User: The target is the copper chaperone PCu(A)C from Sphingomonas.

Target sequence: MRIAGLVPFALLALAGCHREAKLSADQAWVRLPAVAGHPGAGYLTIHGGPEAERLLAVESPAAGSTELHESMKMGPGGMTGMQRLDGLDVSANGTVAFAPGGNHVMMFGLSPSLRPGGTVPFSVRFAKGPPLTVEAKVVGAGDAAPY

Starting nanobody, numbered sequentially along the chain: QVQLQESGGGLVQAGGSLRLSCAASGNISGIYYTGWYRQAPGKERELVASIYSNGYTNYADSVKGRFTISRDNAKNTVYLQMNSLKPEDTAVYYCAADKDIPPDGSDDQLSAGAYWGQGTQVTVSS

Predicted structure:
Amino acid sequence: MRIAGLVPFALLALAGCHREAKLSADQAWVRLPAVAGHPGAGYLTIHGGPEAERLLAVESPAAGSTELHESMKMGPGGMTGMQRLDGLDVSANGTVAFAPGGNHVMMFGLSPSLRPGGTVPFSVRFAKGPPLTVEAKVVGAGDAAPY
Amino acid sequence: QVQLQESGGGLVQAGGSLRLSCAASGNISGIYYTGWYRQAPGKERELVASIYSNGYTNYADSVKGRFTISRDNAKNTVYLQMNSLKPEDTAVYYCAADKDIPPDGSDDQLSAGAYWGQGTQVTVSS
Repeated sequence: MRIAGLVPFALLALAGCHREAKLSADQAWVRLPAVAGHPGAGYLTIHGGPEAERLLAVESPAAGSTELHESMKMGPGGMTGMQRLDGLDVSANGTVAFAPGGNHVMMFGLSPSLRPGGTVPFSVRFAKGPPLTVEAKVVGAGDAAPY
Repeated sequence: QVQLQESGGGLVQAGGSLRLSCAASGNISGIYYTGWYRQAPGKERELVASIYSNGYTNYADSVKGRFTISRDNAKNTVYLQMNSLKPEDTAVYYCAADKDIPPDGSDDQLSAGAYWGQGTQVTVSS
């Protein structure tokens, strides 16, 4: 005669797999201008770390200079406009996307050696932390976005 | 609204020089691009030179080394210095300015809301 009346204790010992948010950037790419010598457009995604940060610049050795811009509807009738940004806040654990129709990197004086299918480095500068380097895919003016 | 007034056109002999001026007035805040365009009889309008608010410039190959675009921010005026003029430089020259060049339109440096001057004639005789 066997009596088995033990209530199972479901003890979940969770080993603390703690993922720390880390300031990082990915999904970087450049759209080349259709007209040689005109500016190109740079895009990326920035992932905030555990502390708030401020993006100051996105630069590249393949560009003579860069500017941060945003596109927005302005005024009555929804006219599209552009404004230069002095910087952009990155919330703790937040995401800042640079994408067509939104925030972008205006890239002046692009190297004439750039070709669709190549890559160029971005240097991403912040107010507090060290700069990040991320490789950007290069696409032509009529190409689909690589991400 | 922005008004653009070109001046400085005229008749000049081959090898000569002219300086075109594009004076901007009205609500000029936010102009970030100014370009010189030209249209010869029977031809399409073409970009000659452009300047961005950060000082970056671009030139058509046919004018590189001969033409210089510059800006005087105190006078709200953009200049086109044209040296070593050739008969093929004969055209109506137009100034254009833009506040609204979105990058998602990437190939078109002028929006539908761009401002244009009335044009100034440049004639280069042999």

Expert: All structures and binding effects here are model predictions, not experimental findings.

User: Claim: the Y32F mutant, in the binder's CDR1, binds better than the starting design. Agree or disagree?

Expert: Disagree; it is predicted to bind worse. Phenylalanine keeps the ring and drops the hydroxyl. Neither design settles into a reliable pose, so no particular contact accounts for the loss.

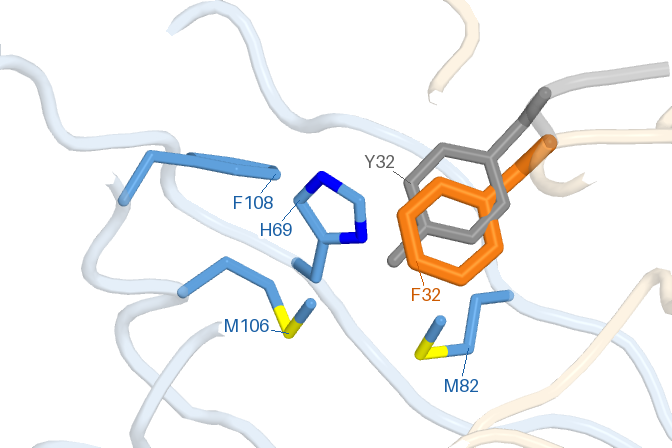
Y32F near target H69, M82, M106 and F108, with the old side chain gray, the new one orange and target residues blue. Dashes in these pictures mark polar contacts in a single prediction; the discussion ignores those that don't recur across predictions.

User: What is your best estimate for Y56K in CDR2: does it strengthen, weaken or preserve binding?

Expert: It weakens it, by this estimate. A flexible, positive chain replaces a flat aromatic ring, but the binder's placement is uncertain both before and after.

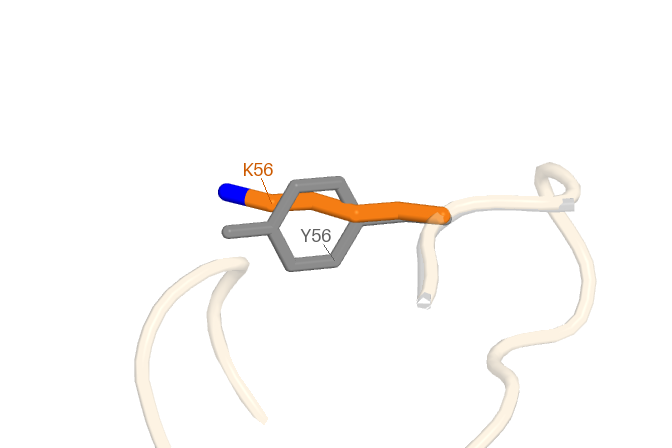
Y56K, with the old binder laid onto the new pose and no target residue close enough to draw.

User: Sort Q109H, in CDR3, into one of three bins: stronger binder, weaker binder or no change.

Expert: Weaker binder, as predicted. The glutamine amide gives way to a stiffer imidazole ring, and there is no dependable interface to show why that hurts.

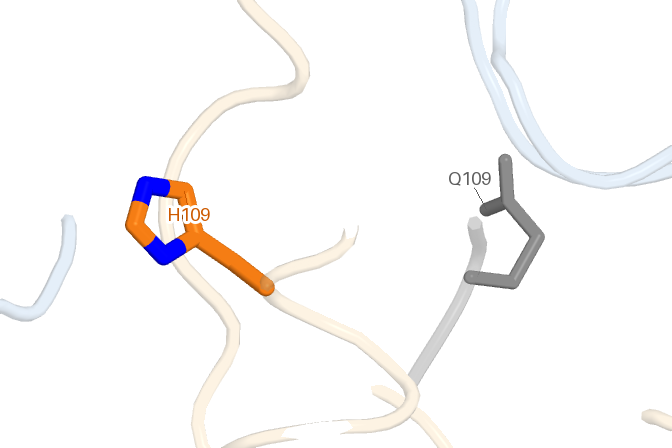
Q109H, with the old binder overlaid on the new pose and no target residue within drawing range.

User: Would you keep Y32R or drop it?

Expert: Drop it; predicted binding suffers. Arginine brings reach and positive charge to this CDR1 position, yet the pose remains unresolved.

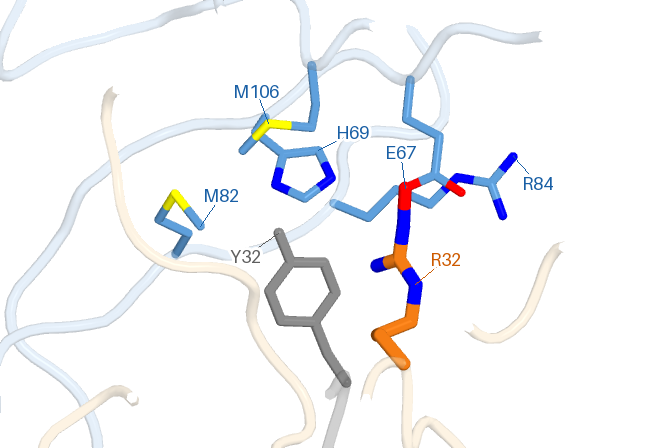
Y32R with target E67, H69, M82, R84 and M106.

User: Claim: Y32E is a better binder than the running best. Agree or disagree?

Expert: Disagree; it is modelled as worse, again without a trustworthy pose. Both charges fall short of tyrosine, which suggests that neither can stand in for its neutral ring and hydroxyl.

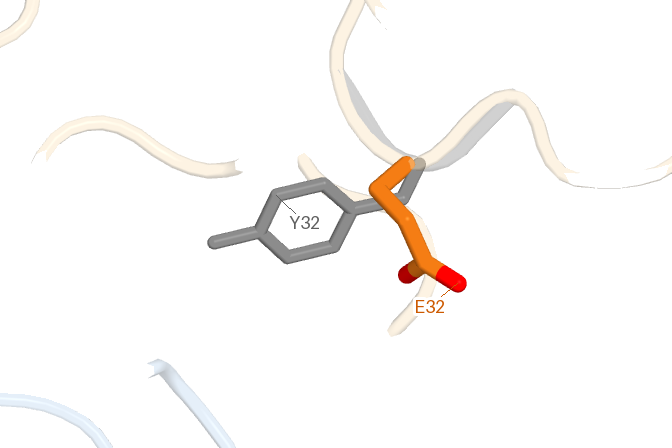
Y32E, with the old binder laid onto the new pose and no target residue nearby to draw.

User: Does D104I, in CDR3, strengthen, weaken or preserve binding?

Expert: The estimate is that it weakens binding. It trades a negative charge for a branched hydrocarbon, though neither version docks clearly enough to identify a lost partner.

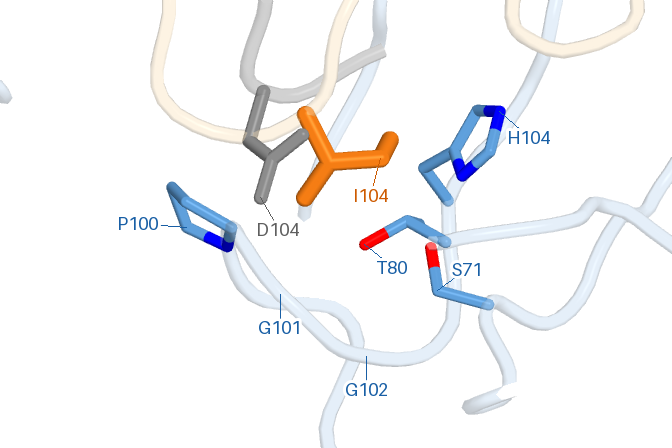
D104I with target S71, T80, P100, G101, G102 and H104.

User: Which bin for Y52K in CDR2: stronger, weaker or no change?

Expert: Weaker, by prediction. As at binder position 56, lysine is a poor substitute for tyrosine, and the geometry is too uncertain to say more.

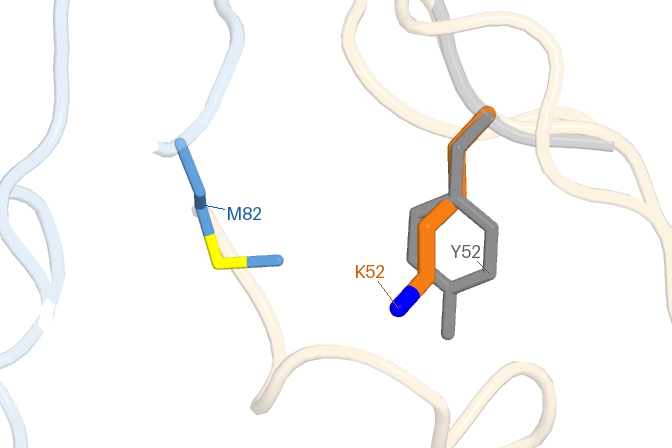
Y52K near target M82, with the old binder overlaid on the new pose.

User: Would you keep or drop D104W?

Expert: Drop it; binding is expected to suffer. The pose is still undefined, but two differently shaped hydrophobic residues now trail aspartate, hinting that its charge or small size matters.

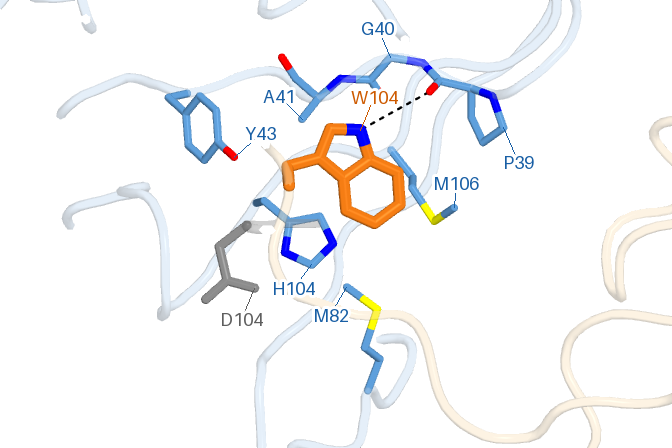
D104W with target P39, G40, A41, Y43, M82, H104 and M106.

User: Claim: Y56Q improves on the running best. Agree or disagree?

Expert: Disagree; computed binding is worse. Glutamine can hydrogen-bond but, like lysine, lacks the ring. That may be the shared problem, although no reliable contacts confirm it. The starting design remains the running best.

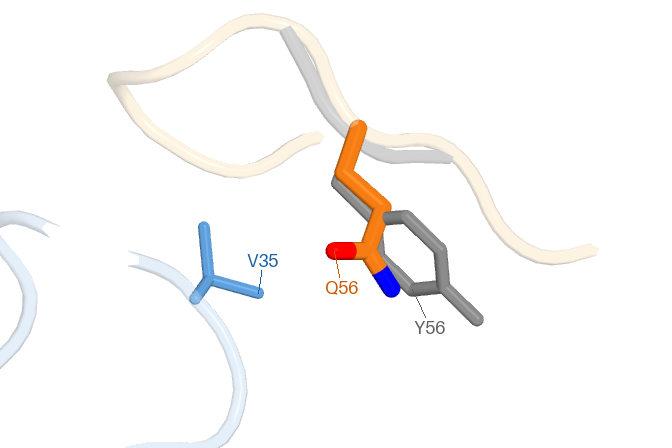
Y56Q near target V35, with the old binder laid onto the new pose.

User: What is your estimate for N58P in CDR2: strengthened, weakened or preserved?

Expert: Strengthened, by this estimate. The complex now takes on a defined pose, with binder P58 resting against H38 in a target loop. Proline restricts the backbone and offers a small nonpolar ring, so it may both steady CDR2 and give the histidine a surface to lie on. N58P becomes the running best.

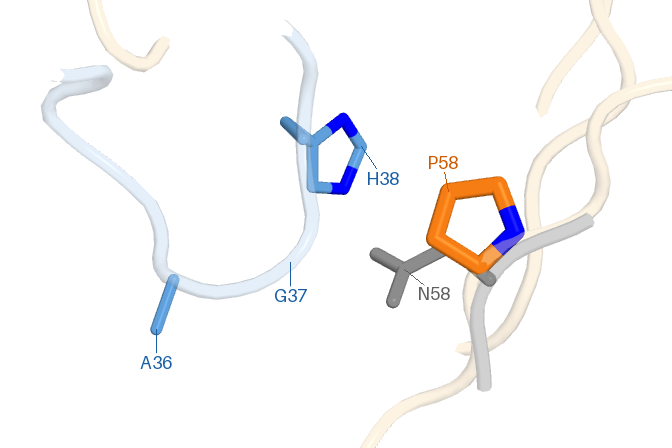
N58P with target A36, G37 and H38.

User: Sort Y52M, added to that design: stronger, weaker or no change?

Expert: Much weaker, in the prediction. In the running best, binder Y52 hydrogen-bonds to target H38 and lies against P39 and F108. With methionine, there is no longer a reliable pose. Tyrosine seems to serve twice, with its hydroxyl holding the histidine and its ring meeting nonpolar neighbors. Neither methionine nor the earlier lysine offers that combination.

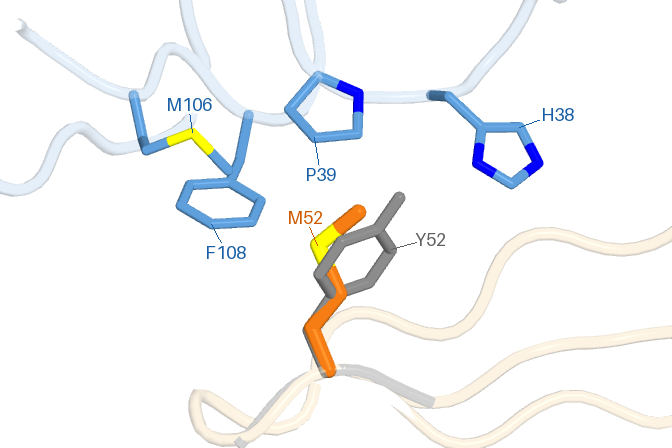
Y52M laid onto the earlier design's pose, with target H38, P39, M106 and F108.

User: Would you keep Y32W or drop it?

Expert: Drop it; predicted binding suffers badly. Binder Y32 hydrogen-bonds to target E67 and touches H69 and M106, whereas the tryptophan mutant cannot be placed with confidence. The larger ring may not fit, and it has no hydroxyl. Since phenylalanine, arginine and glutamate also fall short in the starting design, tyrosine's particular mix of shape and polarity appears to suit this spot.

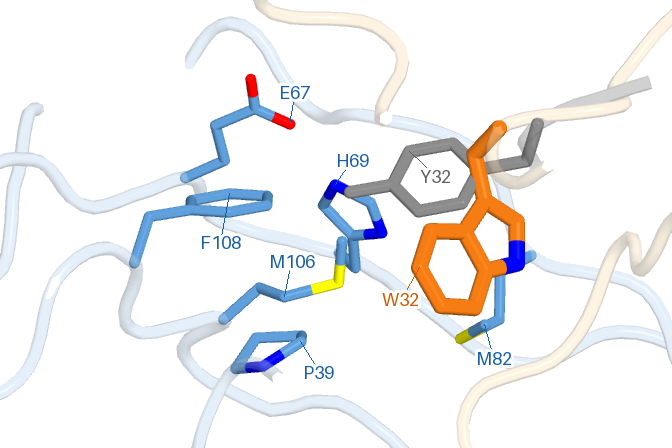
Y32W with target P39, E67, H69, M82, M106 and F108.

User: Claim: D100F, in CDR3, binds better than the running best. Agree or disagree?

Expert: Agree, it is predicted to bind better. Binder D100 touches only target T80, while F100 keeps that contact and reaches M74 and G81. This patch offers no positive partner for aspartate, so a phenyl ring that can cover methionine and lie close to glycine is plausibly the better match. The running best is now N58P/D100F.

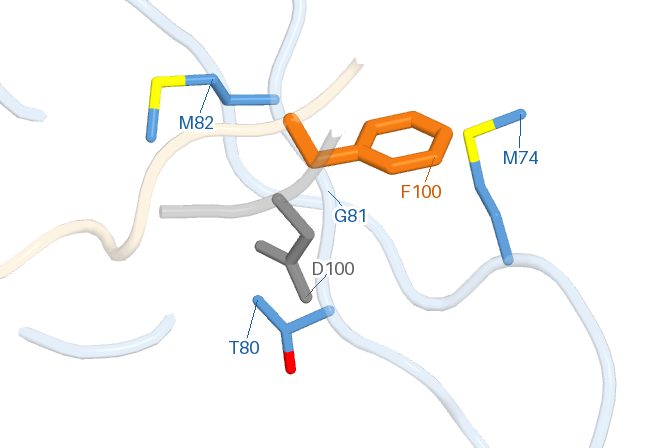
D100F with target M74, T80, G81 and M82.

User: Would Q109N strengthen, weaken or preserve binding?

Expert: Strengthen it greatly, by this estimate. Binder Q109 has no consistent contact with the target, but N109 sits against target H38 and hydrogen-bonds to it. Elsewhere in CDR3, binder D104 now meets target R31 in a salt bridge and hydrogen-bonds to the backbone of G142.

Asparagine is just one methylene shorter than glutamine. It probably places the amide at the right distance from H38 and lets the loop settle so that D104 finds its partners. Histidine at this position is predicted to weaken the starting design, so polarity alone may not suffice. Q109N is carried forward.

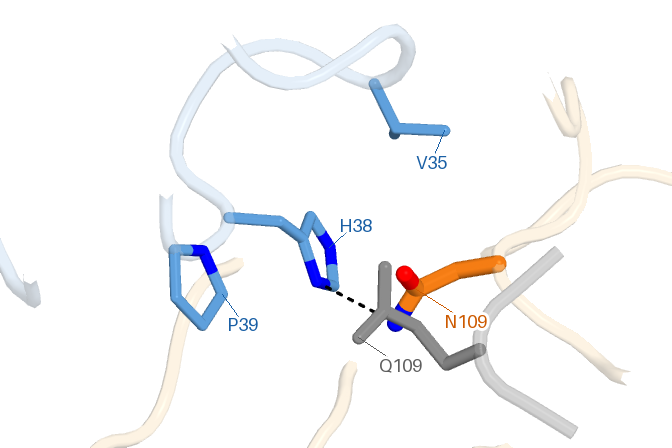
Q109N with target V35, H38 and P39.

User: Sort the reversion P58N: stronger binder, weaker binder or no change?

Expert: A far weaker binder, as modelled. P58 simply rests on target H38, while N58 touches both G37 and H38 and hydrogen-bonds to H38. Binder Y32 also regains its hydrogen bond to target E67, which the running best lacks.

However, binder Y52 loses its hydrogen bond to target H38, binder I101 leaves target G81, and binder D104 loses its bond to the G142 backbone. Asparagine may compete with Y52 for the histidine, or a looser CDR2 may shift the whole binder. Extra local contacts need not improve an interface, and P58 stays.

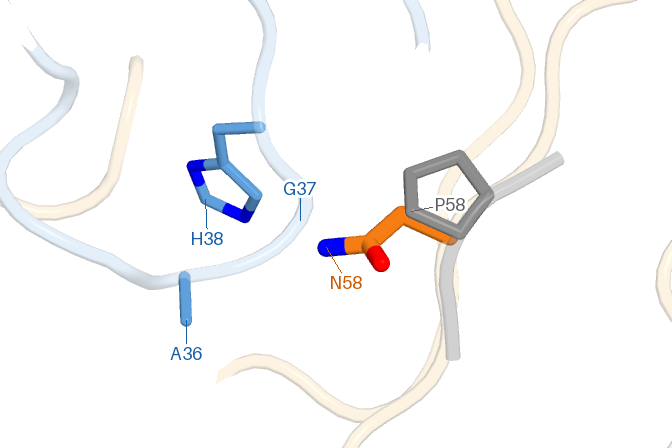
P58N with target A36, G37 and H38.

User: Which design is best overall?

Expert: N58P/D100F/Q109N, which has a confidently modelled interface and is predicted to bind far better than the start.

Its sequence is: QVQLQESGGGLVQAGGSLRLSCAASGNISGIYYTGWYRQAPGKERELVASIYSNGYTPYADSVKGRFTISRDNAKNTVYLQMNSLKPEDTAVYYCAADKFIPPDGSDDNLSAGAYWGQGTQVTVSS

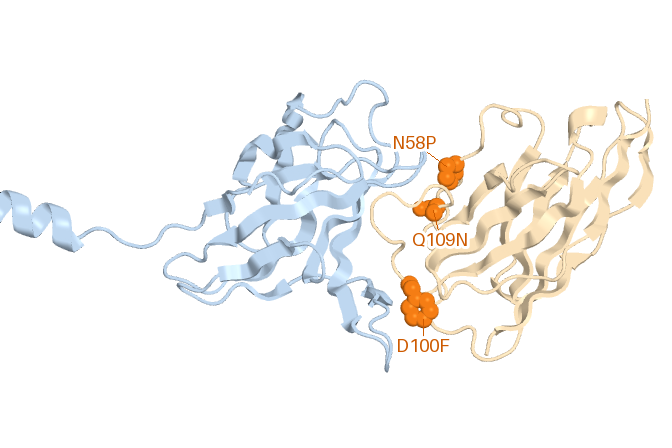
The whole final complex, with the target pale blue, the binder pale orange and side chains that differ from the start as orange spheres.

User: What does this target want from a binder?

Expert: The predictions favor surrounding target H38. Binder Y52 and the short amide of N109 hydrogen-bond to it, while rigid P58 and framework L47 provide nonpolar support.

They also favor aromatic and hydrophobic side chains over the target's methionines and F108. Binder F100 covers target M74, M79 and T80. Binder Y32 meets M82 and M106, and Y52 meets P39, M106 and F108. Binder Y56 lies on target F108 and G109, hydrogen-bonding to the backbone of G37 and G109. Binder I101 contacts G81 and M82 and pairs backbone to backbone with T80, though it is never varied.

Polar residues appear useful where they have specific partners: binder D104 with target R31 and the G142 backbone, and the untested binder N54 with target E67.

The predictions argue against replacing the tyrosines at binder positions 32, 52 and 56, or making 104 hydrophobic, though most of that evidence comes from designs with uncertain poses. They also disfavor aspartate at 100, glutamine or histidine at 109, and asparagine at 58, even though it adds a hydrogen bond to the target.